Target, a prolyl-tRNA synthetase associated domain-containing protein from Dorea: MNVYHGRPEQMSGRSEREQKVYEFLDLLGIDYERADHEAAATIEACKEIDQALGVSMCKNLFLCNRRKTEYYLLLLPGEKPLRTKELSAQIPTTRLSFASGEDMEEYLHVTPGSATVLALLFDTDQKVKLLVDEELLREDYIGCHPCVNTSSLKIQNEDLFGKILKALNRDFIVVHLSGGEADGEKTKIRGER

Starting design, a 63-residue minibinder: MIEFEDADEVAEFLGQQEPAKALKYIQKFVKEFPDNTKLWEKIFKRFPQFKEVLEEELKKYRK

Co-folded model of the target and the binder:
């Protein structure tokens, strides 16, 4: 798998949103590495992408409150599990749940599976609040998508949380997630046994 | 591990994952919830491309 520096040489065939992401990054003078690939259908394909870039893709989870009046994008390490109850205790809102794919398309302008912090470029009304797991702030690099799941970017931590978010006029809330060691391996569904 | 309110929330969570990672969770759910008909309706609606393979896998665990 080849890794490139900066934007693709050929932009034809790429979505308008992906192209706007590259234009935005170049306007800010961000250095980034890029891998182009098919959507990862296997865990081995995911690992190949991560190995080629030398960074694990961060997890981007789109959440909302019970009333669906507040929306959040949570960034955390790709292998780190989330407990929504733990997260909800750290922000001034009712319990959070995973937002729908329709909401993701409406507010982030990406399809499910392509969620990314870079989609905030398109949230011009700033309806989505950003939450960041503290562990990500200690990484040297952040792996994320350019609003499509057929490319992956490696961006310096200080560029993402400094230059990019500042250019978008975005604050974020730091959260402290345990990583799920307390509950073990089982899944629980409350309306079920 | 993630605690869900209902089958709809499970499907939304899975839809936010890379396809490969979603499939990993789904294979775990085949073992944990083989007889949860409502869950599998939601998963198959969201991932129709996996329905045929997953129905075959579910036969191994269903009573």
């Amino acid at each position: 798998m080849n890794v490139y520096h900066g934007r693709p040489e050929q932009m034809s065939g790429r979505s308008e949103r992906e192209q706007k992401v590259y234009e935005f990054l170049d306007l800010l003078g961000i250095d980034y590495e890029r891998a182009d690939h098919e959507a990862a259908a296997t865990i081995e394909a995911c690992k190949e992408i991560d190995q080629a870039l030398g960074v694990s893709m961060c997890k981007n989870l789109f959440l909302c409150n019970r009333r669906k009046t507040e929306y959040y994008l949570l960034l955390l390490p790709g292998e780190k599990p989330l407990r929504t109850k733990e997260l909800s205790a750290q922000i001034p809102t009712t319990r959070l749940s995973f937002a729908s794919g329709e909401d993701m398309e409406e507010y982030l302008h990406v399809t499910p599976g392509s969620a990314t912090v870079l989609a905030l470029l398109f949230d011009t009304d700033q309806k989505v609040k950003l939450l960041v797991d503290e562990e990500l702030l200690r990484e040297d690099y952040i792996g994320c998508h350019p609003c499509v799941n057929t490319s992956s970017l490696k961006i310096q931590n200080e560029d993402l949380f400094g230059k990019i978010l500042k250019a978008l006029n975005r604050d974020f809330i730091v959260v402290h997630l345990s990583g799920g060691e307390a509950d073990g391996e089982k899944t629980k569904i409350r309306g079920e046994r | 591990m993630i605690e869900f309110e209902d089958a709809d929330e499970v499907a939304e969570f899975l839809g936010q994952q890379e396809p490969a990672k979603a499939l990993k969770y789904i294979q775990k759910f085949v073992k944990e919830f083989p007889d949860n008909t409502k869950l599998w309706e939601k998963i198959f609606k969201r991932f129709p491309q996996f329905k045929e393979v997953l129905e075959e896998e579910l036969k191994k665990y269903r009573k």

The binder's short strand pairs with the target's Thr187–Arg190 stretch. Its first helix lies across target Ser97–Ser100, and its second begins against target Ala40–Ile43. All structures and effects on binding here are computed from a model's assessment of the interface, and none is measured. Each mutant carries swaps in the binder and is compared with the current lead, initially the starting design.

Problem: What do Ile2→Arg, Phe4→Val and Glu9→His do to predicted affinity?

Solution: They reduce predicted affinity. In the lead, Ile2 only grazes the target, Phe4 rests against target Phe98 and Thr187, and Glu9 hydrogen-bonds to the backbone of target Phe98. The mutant cannot be placed reliably. Valine may leave a gap where the ring was, but no swap is tested alone.

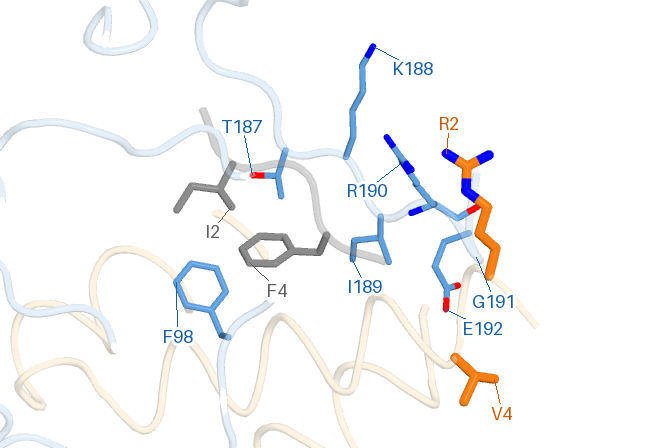
Phe4→Val and Ile2→Arg are overlaid on the earlier pose, with old side chains gray, new ones orange and target residues, including Phe98 and Thr187, blue. Throughout, dashed lines are the polar contacts of just the one model drawn; only those that persist from model to model count as bonds in the text.

Problem: Determine whether computed binding rises after Met1→Ser, Glu5→Gln, Ala20→Ile and Phe33→Ile.

Solution: No, predicted binding falls, and the pose becomes uncertain. Glu5 forms salt bridges with target Arg95 and Arg190, which neutral glutamine cannot do. Ala20 nestles against target Ala40–Ile43, where isoleucine may be too bulky. Met1 and Phe33 also touch the target, so the cause may be shared.

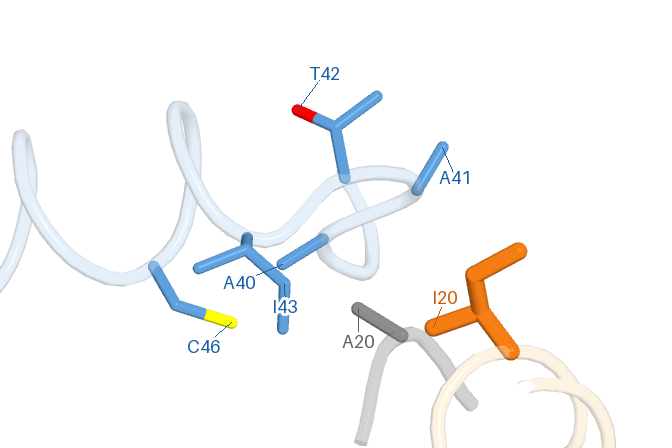
Ala20→Ile is shown beside target Ala40–Ile43 and Cys46.

Problem: Is weaker binding predicted with Met1→Ala, Ile2→Leu and Glu9→Leu?

Solution: Yes, weaker binding is predicted. Met1 leans on target Lys186, and alanine has less reach. Leucine's side chain cannot reproduce Glu9's hydrogen bond to target Phe98. Either loss might matter, though there is no dependable mutant structure to check.

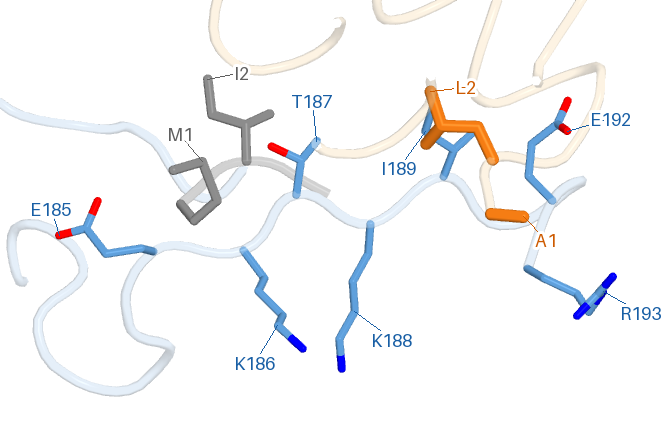
Met1→Ala and Ile2→Leu are overlaid on the earlier pose near target Glu185–Ile189.

Problem: What are Gly15→Gln and Ala20→Pro likely to do to binding?

Solution: Likely enhance it, the model predicts, and this mutant becomes the current lead. Where Gly15 makes a backbone hydrogen bond to target Gly113, Gln15 lays a side chain against target Pro112. Pro20 gives up alanine's backbone bond to target Ala40 but fits against all of Ala40–Ile43, and binder Lys21 now reaches target Cys46. Both swaps restrict backbone freedom, which may steady the helices.

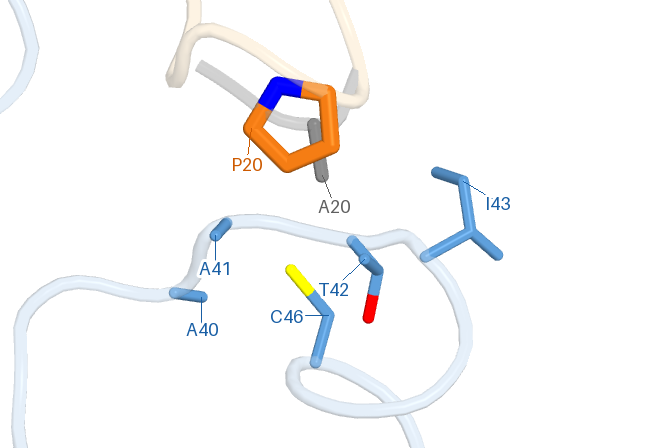
Ala20→Pro is shown with target Ala40–Ile43 and Cys46.

Problem: How do Phe4→Met, Gln15→Pro, Phe33→Tyr and Lys38→Leu affect predicted affinity?

Solution: They lower computed affinity, and no convincing pose emerges. Methionine removes the ring that meets target Phe98, proline may distort the helix beside target Pro112, and tyrosine adds a hydroxyl near target Thr187 and Ile189. Lys38 has little contact to lose.

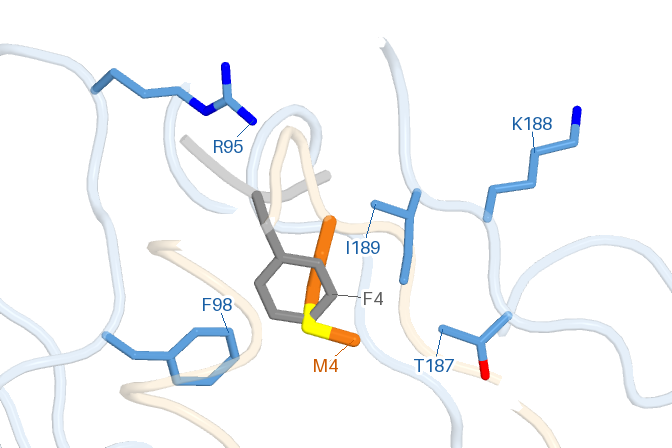
Phe4→Met is shown among target Arg95, Phe98 and Thr187–Ile189.

Problem: Determine whether modelled binding rises after Pro20→Val and Phe33→Tyr.

Solution: No, predicted binding falls sharply, with no trustworthy placement. Valine, like isoleucine earlier, branches close to the backbone and may fit poorly against target Ala40–Ile43. However, Tyr33 also appears in two losing mutants, so disturbed packing at target Thr187 and Ile189 is equally plausible.

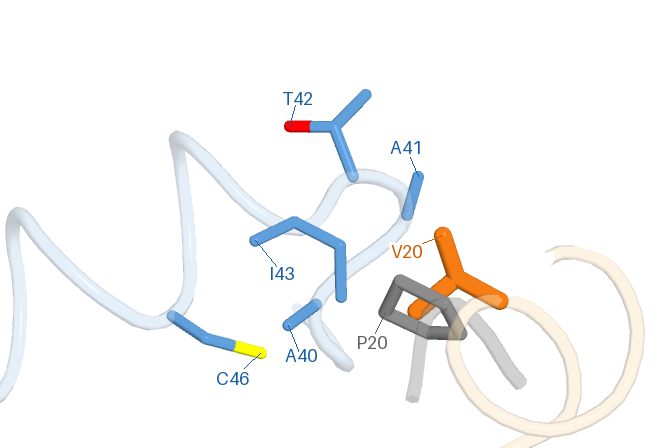
Pro20→Val is shown against target Ala40–Ile43.

Problem: Is weaker binding expected with Lys21→Tyr, Lys28→Phe and Phe33→Asn?

Solution: No, better binding is expected, and all three swaps are kept. Tyr21 retains the contact with target Cys46, adds target Ile43 and hydrogen-bonds to target Glu79, using both ring and hydroxyl. Phe28 settles against target Glu185, which lysine only brushes. Asn33 trades nonpolar packing for a hydrogen bond to target Thr187, while binder Glu32 loses one there. Their individual contributions are unknown.

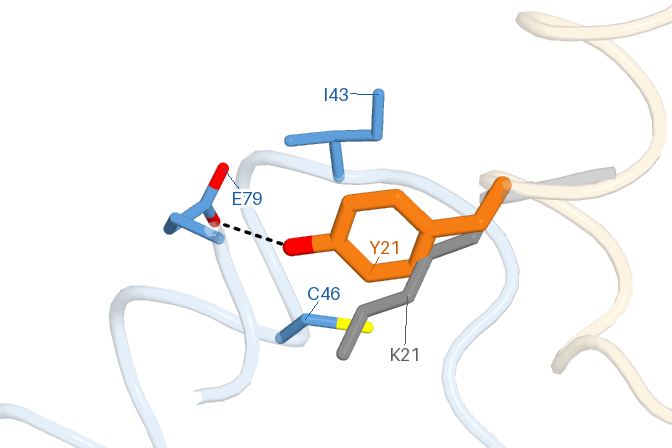
Lys21→Tyr is shown with target Ile43, Cys46 and Glu79.

Problem: What are Glu12→Asn, Gln16→Asn, Tyr21→Glu and Glu57→Leu likely to do?

Solution: Likely diminish binding greatly, by prediction, and the pose is unresolved. In the lead, Glu12 bonds to the target backbone at Gly101, and Gln16 does so at Phe62 and Ala99; asparagine shortens both. Glu21 removes the ring and could repel target Glu79. Glu57 has no consistent contact.

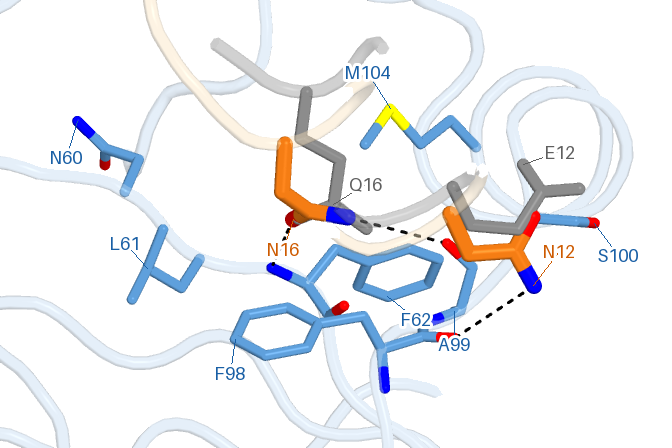
Gln16→Asn and Glu12→Asn are shown near target Phe62, Phe98–Ser100 and Met104.

Problem: What do Met1→Gln, Glu3→Ser, Glu5→Trp and Gln16→Arg do to computed affinity?

Solution: They cut predicted affinity severely, leaving no reliable pose. The swaps remove the charges that pair Glu3 with target Arg190 and Glu5 with target Arg95. Arginine may also crowd Gln16's place between target Phe62 and Met104, and Met1's packing along target Lys186–Lys188 may suffer.

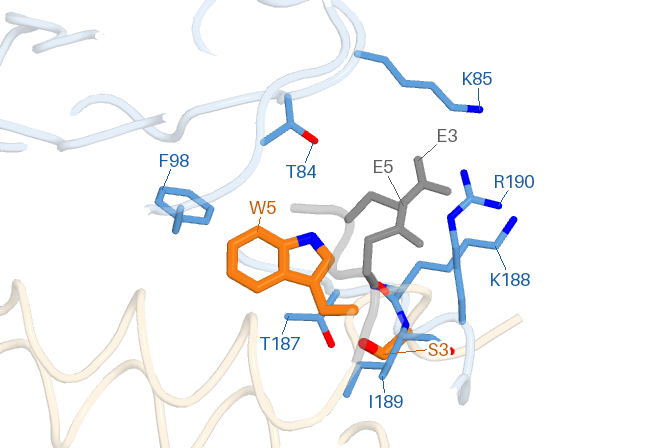
Glu5→Trp and Glu3→Ser are overlaid on the earlier pose near target Thr84, Lys188 and Arg190.

Problem: Determine whether predicted binding rises after Ala7→Ser and Gln16→Asn.

Solution: No, modelled binding falls. Yet Ser7 gains hydrogen bonds to target Glu192, and Asn16 keeps those to the backbone of target Phe62 and Ala99, so the local contacts do not explain the drop. Elsewhere, binder Ile2 and Phe4 lose touch with target Phe98, and Glu3 loses its bond to target Thr84, suggesting a less snugly seated strand.

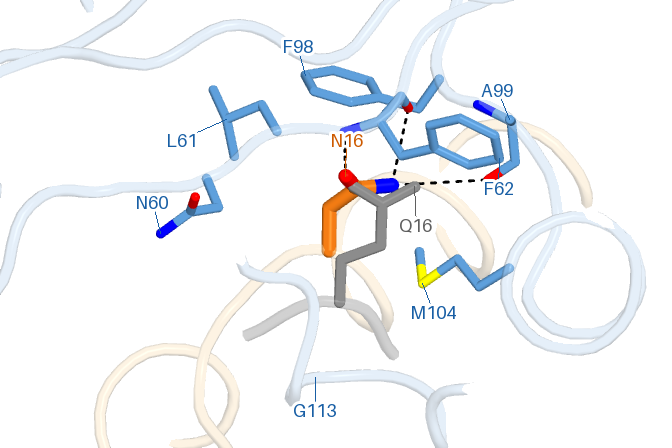
Gln16→Asn is shown among target Leu61, Phe62, Phe98, Ala99 and Met104.

Problem: Is weaker binding predicted with Glu3→Leu and Glu9→Pro?

Solution: Yes, much weaker binding is predicted. Leucine cannot keep Glu3's salt bridge to target Arg190. Proline removes the side chain that meets target Ser97 and Phe98, and may strain the helix. Without a credible mutant pose, both explanations remain inferences.

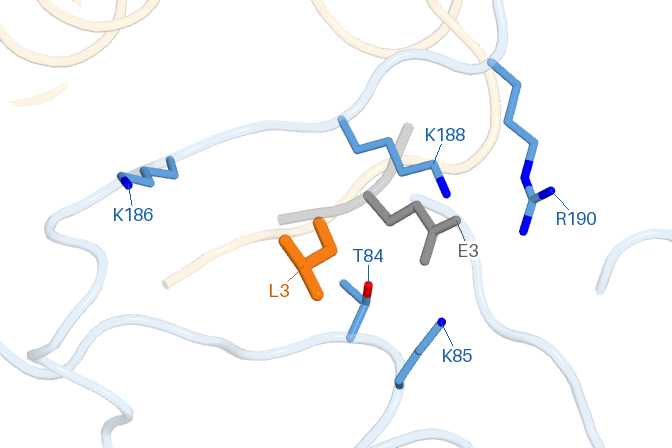
Glu3→Leu is overlaid on the earlier pose beside target Thr84, Lys188 and Arg190.

Problem: What are Ile2→Met, Glu12→Asn, Glu32→Asp and Lys38→Arg likely to do?

Solution: Likely enhance binding, as computed, making this the current lead. Met2 preserves the strand's backbone pairing but sheds isoleucine's packing. Asn12 bonds to the target backbone at Phe98 instead of Gly101. Two glancing contacts become definite: Asp32 bonds to the backbone of target Lys186 and Thr187, and Arg38 forms a salt bridge with target Glu192. Asn12 also belongs to an earlier losing mutant, so a group's result need not apply to each member.

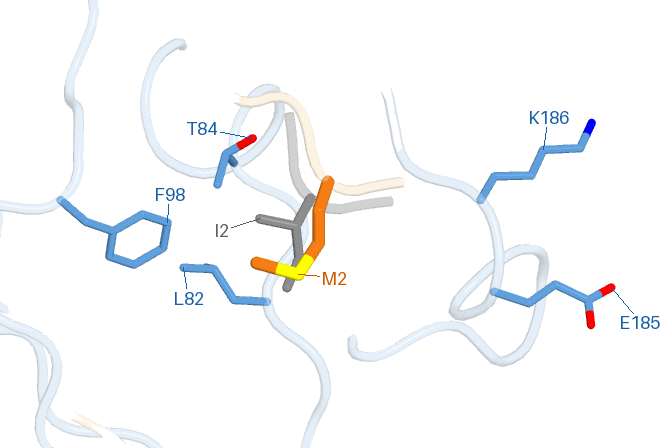
Ile2→Met is shown with target Leu82, Thr84, Phe98 and Lys186.

Problem: How do Glu9→Asp, Gln17→Leu and Asn36→Phe affect modelled affinity?

Solution: They raise predicted affinity, and all three carry forward. Asp9 keeps the bond to target Phe98's backbone despite being shorter. Leu17 rests on target Lys59, and Phe36 on target Ile189 and Glu192, where the old amides scarcely engage. Binder Phe13 and Phe29 also gain contact with target Leu61 and Ile189, respectively. Broader nonpolar packing is a plausible cause.

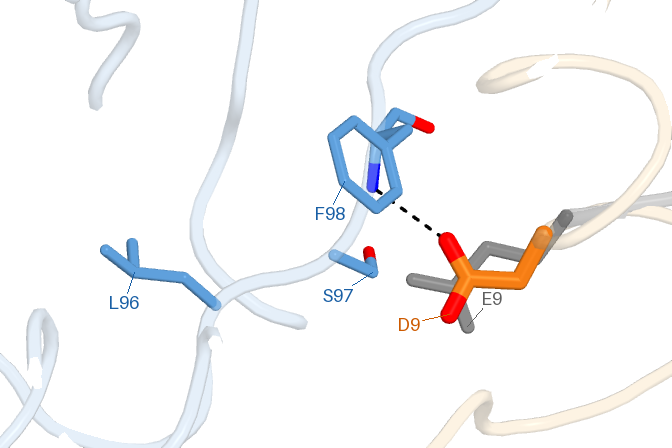
Glu9→Asp is shown beside target Leu96–Phe98.

Problem: Determine whether computed binding rises after Val10→Ala and Arg46→Lys.

Solution: No, predicted binding stays about flat, and the lead stands. Alanine only skims target Ile189, which valine packs against, but binder Phe4 picks up that contact and may compensate. Neither side chain at binder position 46 steadily touches the target.

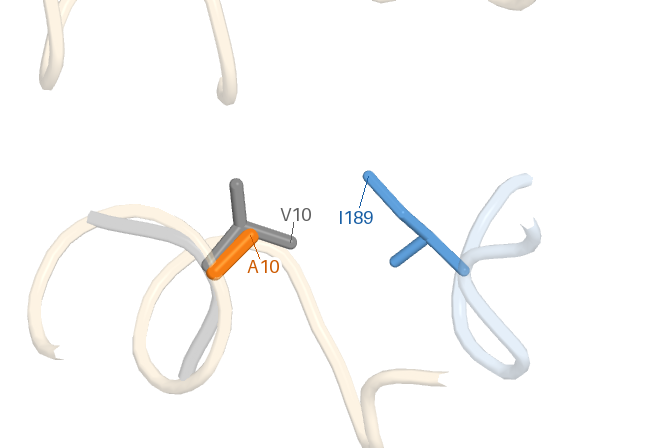
Val10→Ala is shown next to target Ile189.

Problem: Is weaker binding expected with Val10→Ala and Lys51→Arg?

Solution: No, comparable binding is expected, and neither swap is kept. Here Ala10 does sit against target Ile189, again joined by binder Phe4, while binder position 51 stays out of the interface. Position 10 appears to tolerate either small nonpolar side chain.

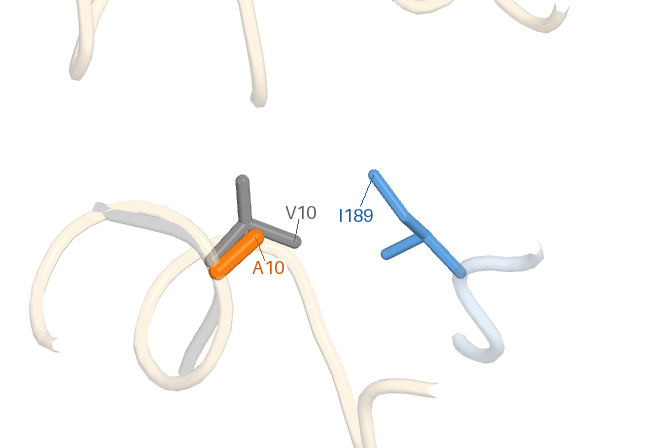
Val10→Ala is shown with target Ile189.

The best design overall is the mutant that adds Asp9, Leu17 and Phe36, with a confidently modelled interface and far better predicted binding than the start: MMEFEDADDVANFLQQLEPPYALKYIQFFVKDNPDFTRLWEKIFKRFPQFKEVLEEELKKYRK

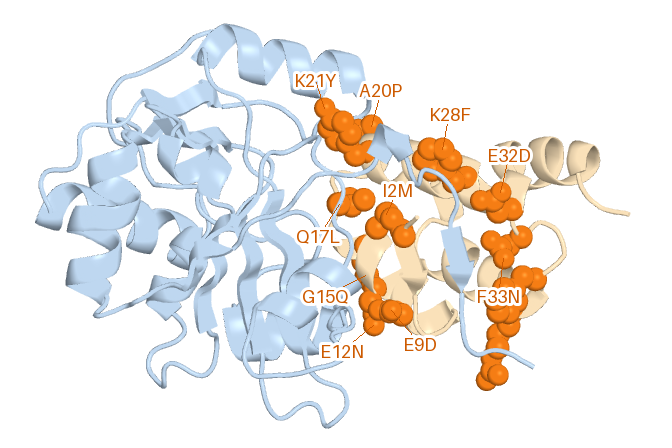
The final complex shows the target in pale blue, the binder in pale orange and side chains changed from the start as orange spheres.

The predictions favor a binder strand paired with target Lys186–Arg190, carrying acids at positions 3 and 5 for the target's arginines and an aromatic ring at 4 for target Phe98. Along the first helix, they favor hydrogen-bonding side chains that reach the target backbone: Asp or Glu at 9, Asn or Glu at 12, and Gln at 16. Binder Pro20 and Tyr21 suit the patch around target Ile43, while Phe29, Phe36 and a small nonpolar residue at 10 cover target Ile189.

They disfavor removing the acids at 3, 5 and 9, replacing Phe4 or Gln16, and placing proline at 9 or 15, valine or isoleucine at 20, or tyrosine at 33. Because every mutant combines swaps, each of these preferences is an inference.